The target is the plasmid maintenance system antidote protein from Cyanophyceae.

Target sequence: MIETTRTFTPDWVSPPGDTIADILEERDWTQVQLAERLGYTTKHISQLINGKAPINEETALKLERVLGSTTAFWLNREAQYRAALARIEEENRLKGWTCWLEGATRKSEIGV

Starting binder sequence: QSEYARLPPAEQRREVRAFIEENLKSGSQEARKELRRRFKREFPGSTQFILDFDSLADQLAAQ

Predicted starting complex, target first:
């Protein structure tokens, strides 16, 4: 077992936009065609695919109608992605904190 | 070609999990694209497979 008190593990995140892009490739659809079918702008579709816009309940329902699967699947993909990002952000903050702590082992700066 | 599809559900999850774990430990996006390419060769033209793959990959990444 690795001592994992300070994990520097690779990023395992996969945004739900990757699923969208894969289905588009399988169907030979463009992002413009998807935007038209969903009633969104092409910019919004690009943001969904790149993980810059969240998949909310309205979007998940539209994705179910147009791409398939279930609303729950799309919402679960989004939730897992956001959880993974939160864990990575937490670990990055700990890594920076550990670097600072090695130089100074006193926490008197935040003494309440 | 449909050997995976004929496995019991527990075996399907175990096979995909092991396959993903072996490949994703070196990098998330590139390893995932590689896995997808290999799976597409095995199960061409299946949107359902894409959906199942992503569900299991998320499950493994959450561990």
């Amino acid at each position: 077992m690795i001592e994992t008190t300070r994990t520097f593990t690779p990023d395992w995140v996969s945004p739900p936009g990757d699923t969208i892009a894969d289905i588009l490739e399988e169907r030979d659809w463009t992002q413009v065609q998807l935007a038209e079918r969903l009633g969104y702008t092409t910019k919004h579709i690009s943001q969904l695919i790149n993980g810059k816009a969240p998949i909310n309940e309205e979007t998940a329902l539209k994705l179910e109608r147009v791409l398939g699967s279930t609303t729950a699947f799309w919402l679960n993909r989004e939730a897992q992605y956001r959880a993974a990002l939160a864990r990575i952000e937490e670990e990055n903050r700990l890594k920076g904190w550990t670097c600072w702590l090695e130089g100074a082992t006193r926490k008197s700066e935040i003494g309440v | 070609q449909s050997e995976y599809a004929r496995l019991p559900p527990a075996e399907q999850r175990r096979e995909v999990r092991a396959f993903i774990e072996e490949n994703l430990k070196s990098g998330s996006q590139e390893a995932r694209k590689e896995l997808r390419r290999r799976f597409k060769r095995e199960f061409p033209g299946s949107t359902q497979f894409i959906l199942d793959f992503d569900s299991l990959a998320d499950q493994l990444a959450a561990q």

Every structure and every effect on binding described here comes from calculation, with no experiment behind it.

## Round 1: R36Y/L51W

What do aromatic residues in binder helices 3 and 4, R36Y/L51W, do to the starting design?

Result: Predicted affinity falls. Neither version has a reliable pose on the target, so contacts cannot explain why. The starting design remains the template, the best design so far and the base for new mutations.

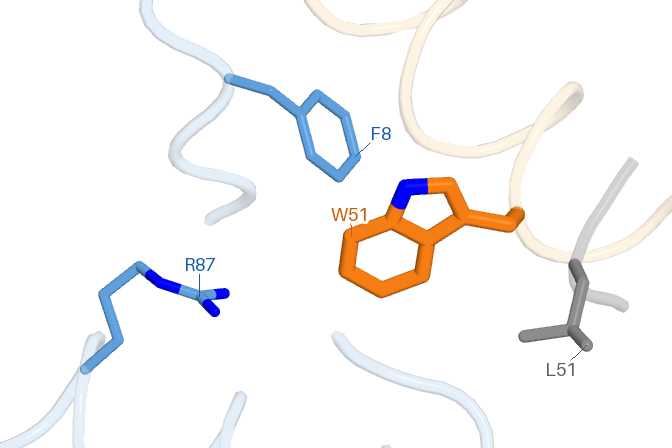
L51W with target F8 and R87, the old binder laid onto the new pose; in close-ups the old side chain is gray, the new one orange and target residues blue. Here and below, any dashes link polar atoms that lie close in one sampled model; the text goes by what most predictions agree on, which may be fewer bonds.

## Round 2: K25W/D54S

What if K25W/D54S removes a charge from a binder loop and another from helix 4?

Result: The pair is computed to be unfavorable. The binder's placement is still too uncertain to interpret, and both mutations are dropped.

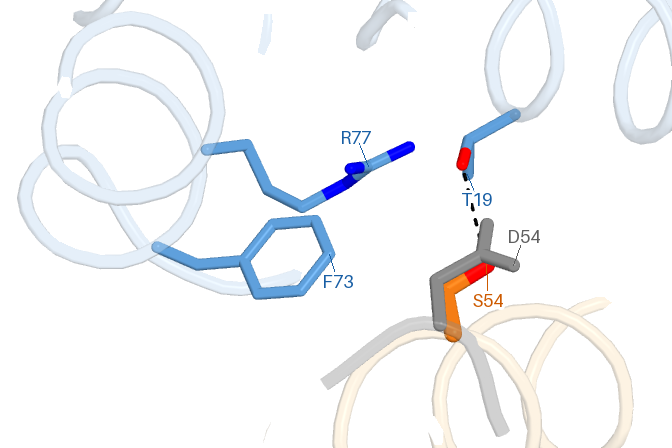
D54S with target T19, F73 and R77.

## Round 3: R36Q

How does a neutral, polar side chain in helix 3, R36Q, compare?

Result: The calculation disfavors it. Again there is no dependable pose to explain the outcome, and the template stands.

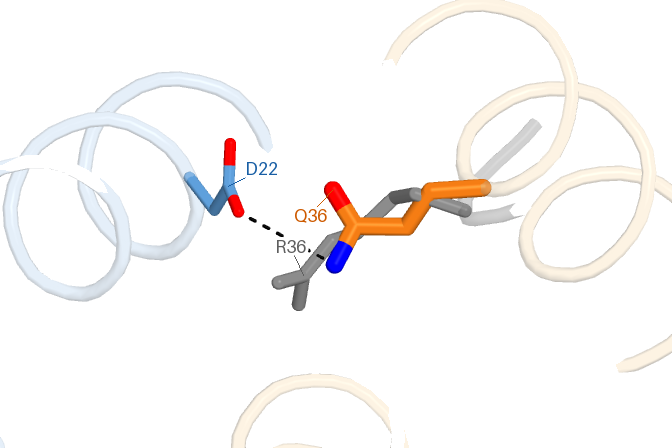
R36Q with target D22.

## Round 4: R32Y

What happens when R32Y replaces the arginine one helical turn earlier?

Result: Predicted affinity rises sharply. The binder now has a well-defined pose, with Y32 lying against target W12 and S14 and hydrogen bonding to S14. An uncharged ring probably suits this tryptophan-bearing loop better than arginine does. R32Y enters the template.

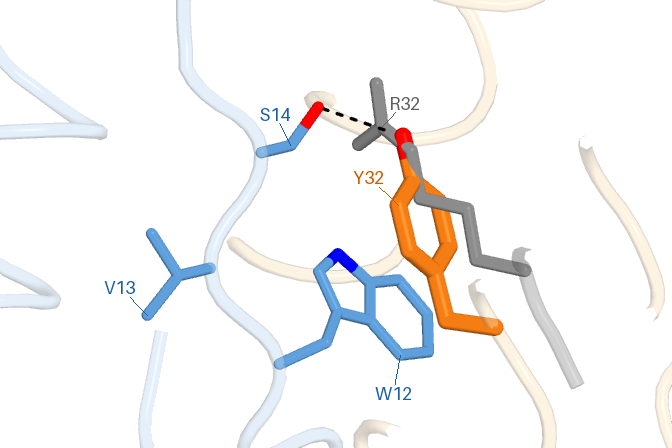
R32Y with target W12, V13 and S14, the old binder laid onto the new pose.

## Round 5: R36K

Can lysine stand in for arginine in helix 3, as R36K?

Result: This is expected to be a much weaker binder. K36 keeps the salt bridge to target D22, so charge alone is not the explanation. Elsewhere, binder I50 replaces T47 against target E26, and binder D54 comes close to target D22, where repulsion may contribute. R36 stays.

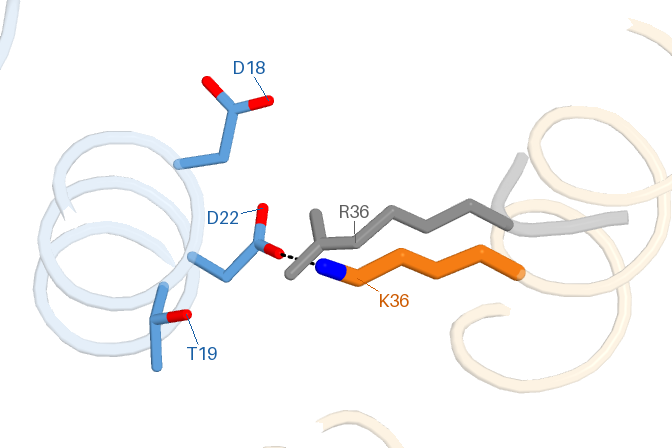
R36K with target D18, T19 and D22.

## Round 6: L51F/A57L

What comes of larger hydrophobic side chains in helix 4, L51F/A57L?

Result: The pair is expected to enhance affinity. Binder L51 touches target S69 and F73, while F51 also reaches I23 and G68. Binder L57 rests on target W12, which alanine only grazes.

Hydrogen bonds also appear from binder G27 to target W12 and from binder Y32 and R36 to target D18, although binder L60 leaves W12. Fuller nonpolar packing is a plausible cause, but neither mutation can be credited alone. Both are carried forward.

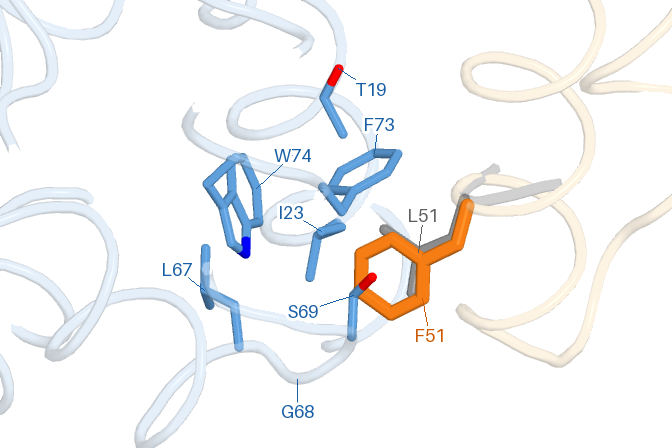
L51F with target I23, G68, S69, F73 and their neighbors.

## Round 7: D58Q

How does exchanging an acid for an amide in helix 4, D58Q, play out?

Result: Predicted affinity falls steeply. Binder D58 forms a salt bridge with target R77 and touches Q80. Q58 contacts target F73, R77 and Q80 and adds hydrogen bonds, but the salt bridge is gone, and binder R36 now sits near the like-charged R77. Balancing that target charge appears to matter more than the added contacts, and D58 is retained.

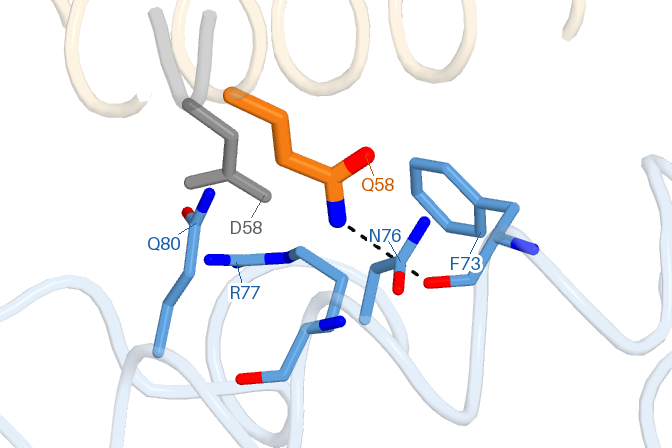
D58Q with target F73, N76, R77 and Q80.

## Round 8: D54Y

And if another helix 4 aspartate becomes aromatic, with D54Y?

Result: The mutation is computed to be favorable. Binder D54 hydrogen bonds to target T19, touches F73 and pairs with R77. Y54 gives up that hydrogen bond and salt bridge, but spreads across target D18, T19, D22, F73 and R77 and hydrogen bonds to D22.

Binder R36 also gains a salt bridge to target D18, and binder I50 meets target E26. Tyrosine likely fills this space better while removing a negative charge near the target's acids. It joins the template.

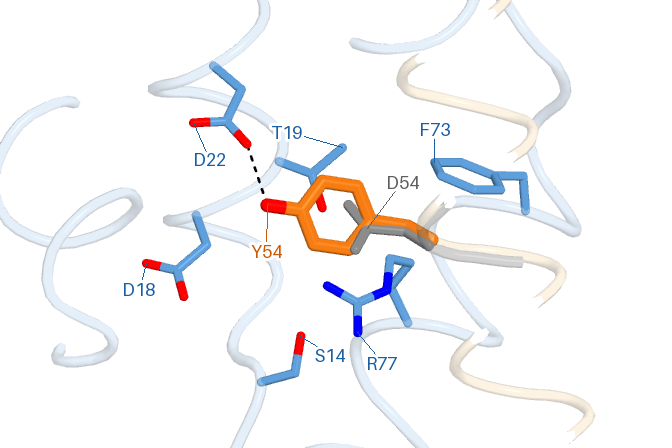
D54Y with target D18, T19, D22, F73 and R77.

## Round 9: L60F

Does a ring near the end of helix 4, L60F, make a difference?

Result: Predicted affinity is essentially unchanged. Binder L60 sits against target F8, whereas F60 merely brushes P10, suggesting that the F8 contact contributes little. The template keeps leucine.

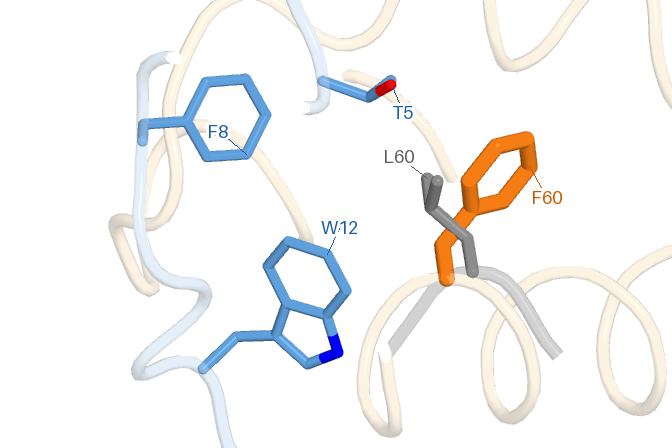
L60F with target T5, F8 and W12.

## Round 10: Y32L

What happens when Y32L trades the helix 3 tyrosine for an aliphatic side chain?

Result: The calculation has no clear preference. Binder L32 still leans on target W12 but loses the S14 contact and the hydrogen bonds to S14 and D18. Nonpolar contact with W12 may be this position's main job, though new packing of binder F51 on target W74 and binder A61 on target P10 could compensate. Y32 stays.

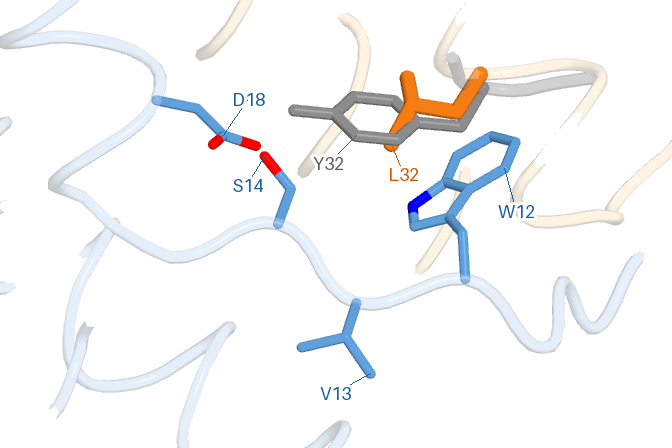
Y32L with target W12, V13, S14 and D18.

## Round 11: R36A

What does trimming a helix 3 side chain to a methyl group, R36A, do?

Result: It is expected to reduce affinity. Binder R36 forms salt bridges with target D18 and D22, while alanine makes no lasting contact. Leaving those acids without the arginine is the likely cost, and the mutation is set aside.

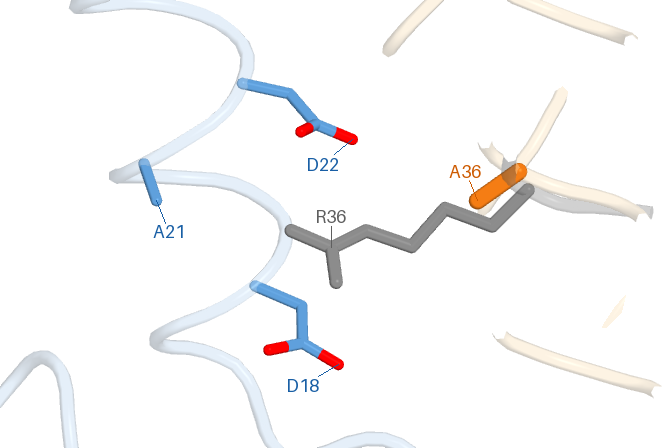
R36A with target D18, A21 and D22.

## Round 12: G27P/S55Y

How do a loop proline and a helix 4 tyrosine, G27P/S55Y, fare together?

Result: Predicted affinity holds about level. Binder P27 preserves glycine's backbone hydrogen bonds with target D11 and W12 and adds packing on F8 and P10. Binder Y55 only skims target F73, which serine contacts more fully. The effects could be small or could cancel, and neither mutation is adopted.

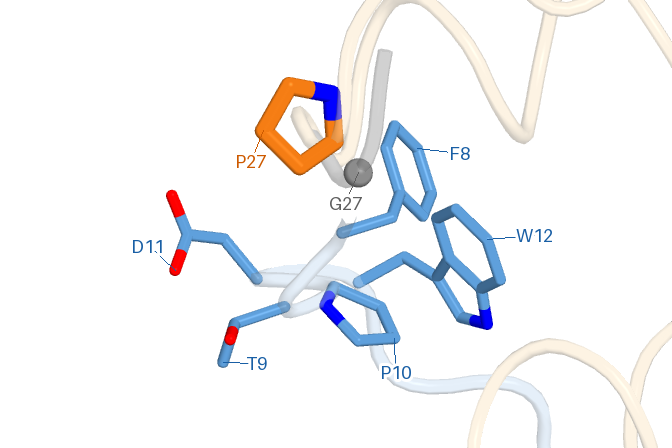
G27P with the target stretch from F8 to W12.

## Round 13: S26M

What about a longer, nonpolar side chain in the same loop, S26M?

Result: The change is computed to be roughly neutral. Serine and methionine alike make only glancing contact with target F8 and W12, consistent with a position at the rim of the interface. The template is unchanged.

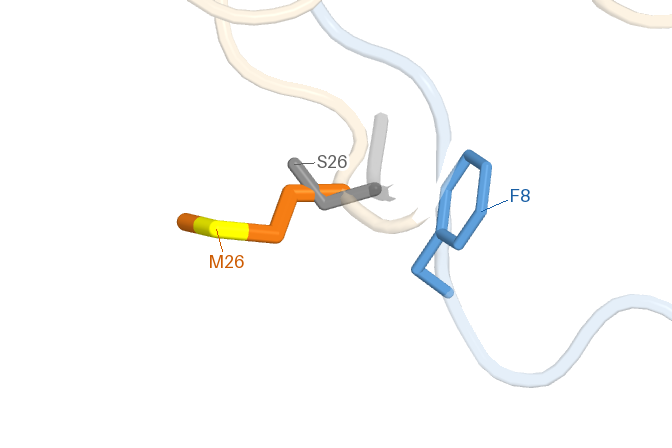
S26M with target F8.

## Round 14: S46R

Does a positive charge in the loop before helix 4, S46R, change anything?

Result: Expected affinity stays about the same. Either residue hydrogen bonds to target E26 through its own backbone, and arginine adds no salt bridge, which may explain the indifference. Binder T47 loses contact with target R27 at no evident cost. S46 remains.

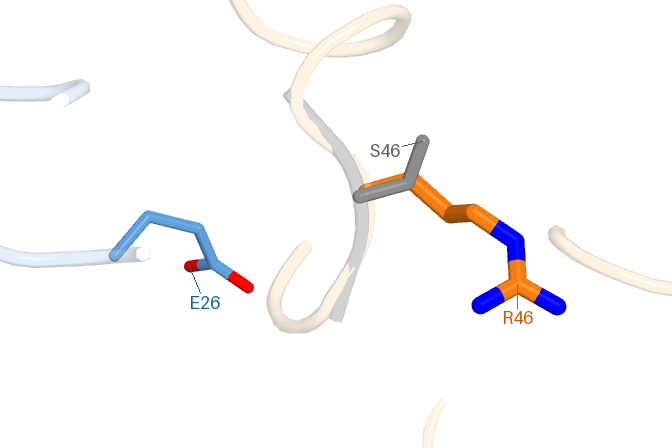
S46R with target E26.

## Round 15: R36D

What follows from reversing a helix 3 charge with R36D?

Result: The calculation strongly disfavors it. The salt bridges to target D18 and D22 vanish, and binder D36 pairs with target K107 instead. Binder G27 loses its backbone hydrogen bond with target W12, while binder Q29 moves from target W12 and V13 to D11. Repulsion from the acidic patch plausibly shifts the pose. The template keeps R36.

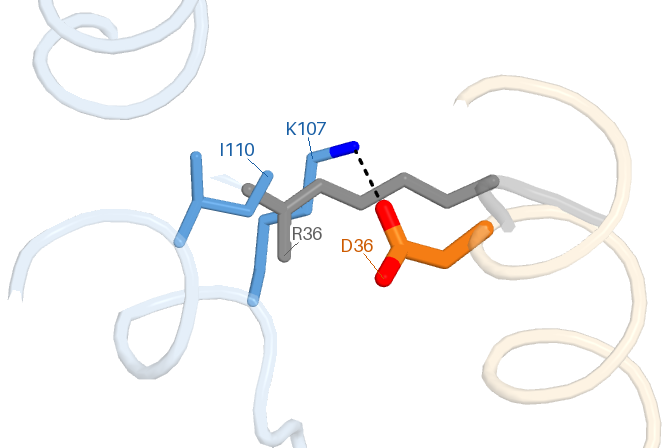
R36D with target K107 and I110, the old binder laid onto the new pose.

## Round 16: Y54Q

Can a flexible amide take the place of the helix 4 tyrosine, as Y54Q?

Result: A large fall in affinity is predicted. Binder Q54 still touches target F73 and R77 but no longer reaches D18, T19 or D22, and binder I50 comes off target E26. The ring seems to be needed to span both groups of target residues, and Y54 stays.

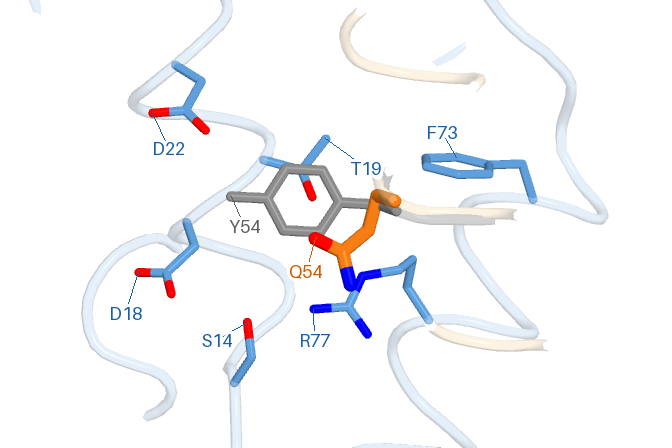
Y54Q with target D18, T19, D22, F73 and R77.

## Round 17: R36Y

How does R36Y behave on its own in the current template?

Result: It is computed to be highly unfavorable. Binder Y36 touches target D22 and hydrogen bonds to it, but cannot form arginine's salt bridges. Binder L24, G27 and Q29 also lose interactions with target W12 and V13. That wider disruption may be why tyrosine costs more than alanine. It is not kept.

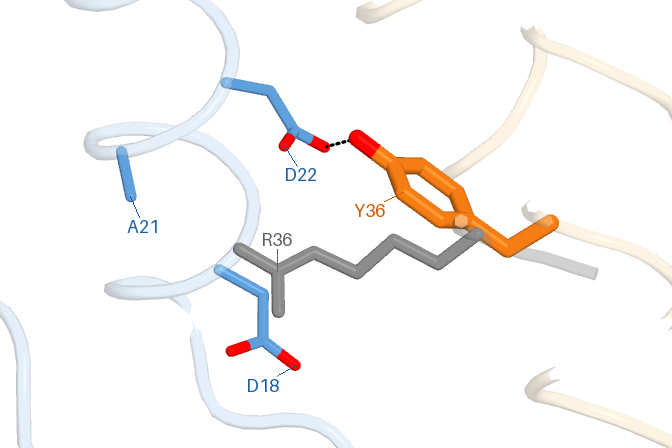
R36Y with target D18, A21 and D22.

## Round 18: Y54N

What does a shorter amide in helix 4, Y54N, offer?

Result: This variant is expected to be a weaker binder. N54 contacts target F73 and R77 but gives up D18, T19 and D22. Binder Y32 loses its hydrogen bond to target D18, and binder I50 leaves target E26. A hydrogen bond from N54 to R77 may soften the loss relative to glutamine. Tyrosine remains.

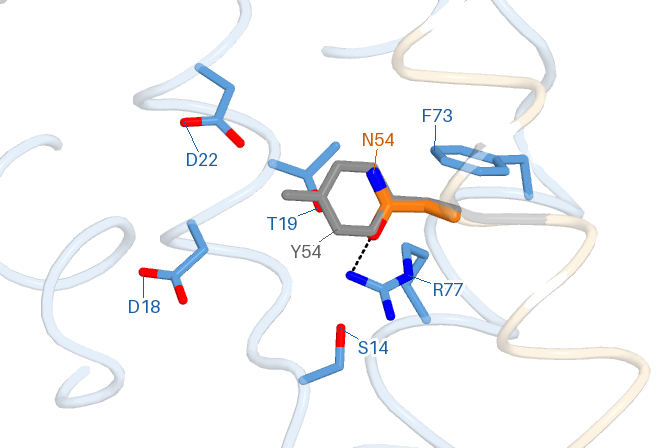
Y54N with target D18, T19, D22, F73 and R77.

## Round 19: R36Y/T47Y

What if tyrosines enter helix 3 and the start of helix 4 together, as R36Y/T47Y?

Result: The pair is expected to reduce affinity greatly. Binder T47 lies against target I23 and R27, while Y47 contacts E26 and R27 and hydrogen bonds to R27 and the L67 backbone. Binder Y36 touches target D22 without salt bridges, and some contacts to target W12 and V13 are lost again. R36Y alone is already very costly, so it could account for the drop, leaving the effect of T47Y unclear. Neither is kept.

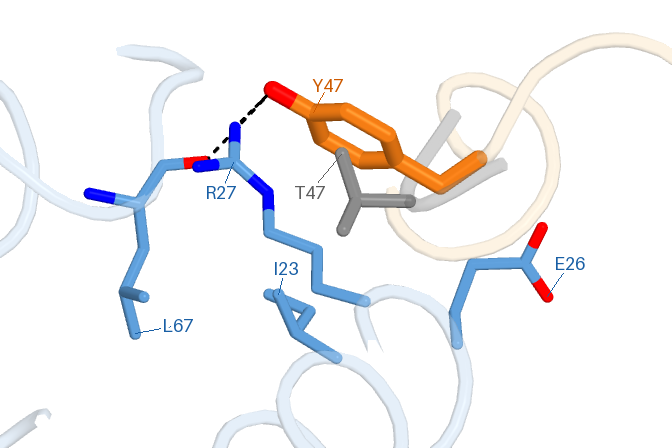
T47Y with target I23, E26, R27 and L67.

## The final design

The best design is the template from round 8. It carries R32Y/L51F/D54Y/A57L, has a confidently modelled interface and is expected to be a much stronger binder than the start.

Final binder sequence: QSEYARLPPAEQRREVRAFIEENLKSGSQEAYKELRRRFKREFPGSTQFIFDFYSLLDQLAAQ

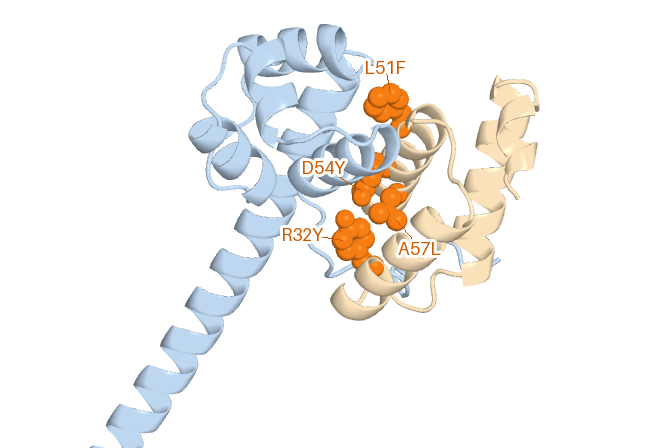
The final complex, with the target pale blue, the binder pale orange and side chains that differ from the start as orange spheres.

## What this target wants

The predictions favor matched charges at binder positions 36 and 58. Arginine at 36 pairs with target D18 and D22, and every replacement tried is disfavored, even lysine. Aspartate at 58 pairs with target R77 and is strongly preferred to glutamine.

They also favor sizeable uncharged side chains around those charges. Binder position 54 does best with tyrosine, which reaches from target D18, T19 and D22 across to F73 and R77. Position 32 takes tyrosine or leucine against target W12. Binder F51 and L57, favored as a pair, cover the target's I23/F73 patch and W12 respectively.

The mutations tried at binder positions 26, 27, 46, 55 and 60 bring no clear predicted gain, and the loop hydrogen bonds at 27 and 46 run through the backbone. The calculations argue against arginine at 32, smaller polar residues at 54, and giving up the salt bridges at 36 or 58, even in exchange for new hydrogen bonds.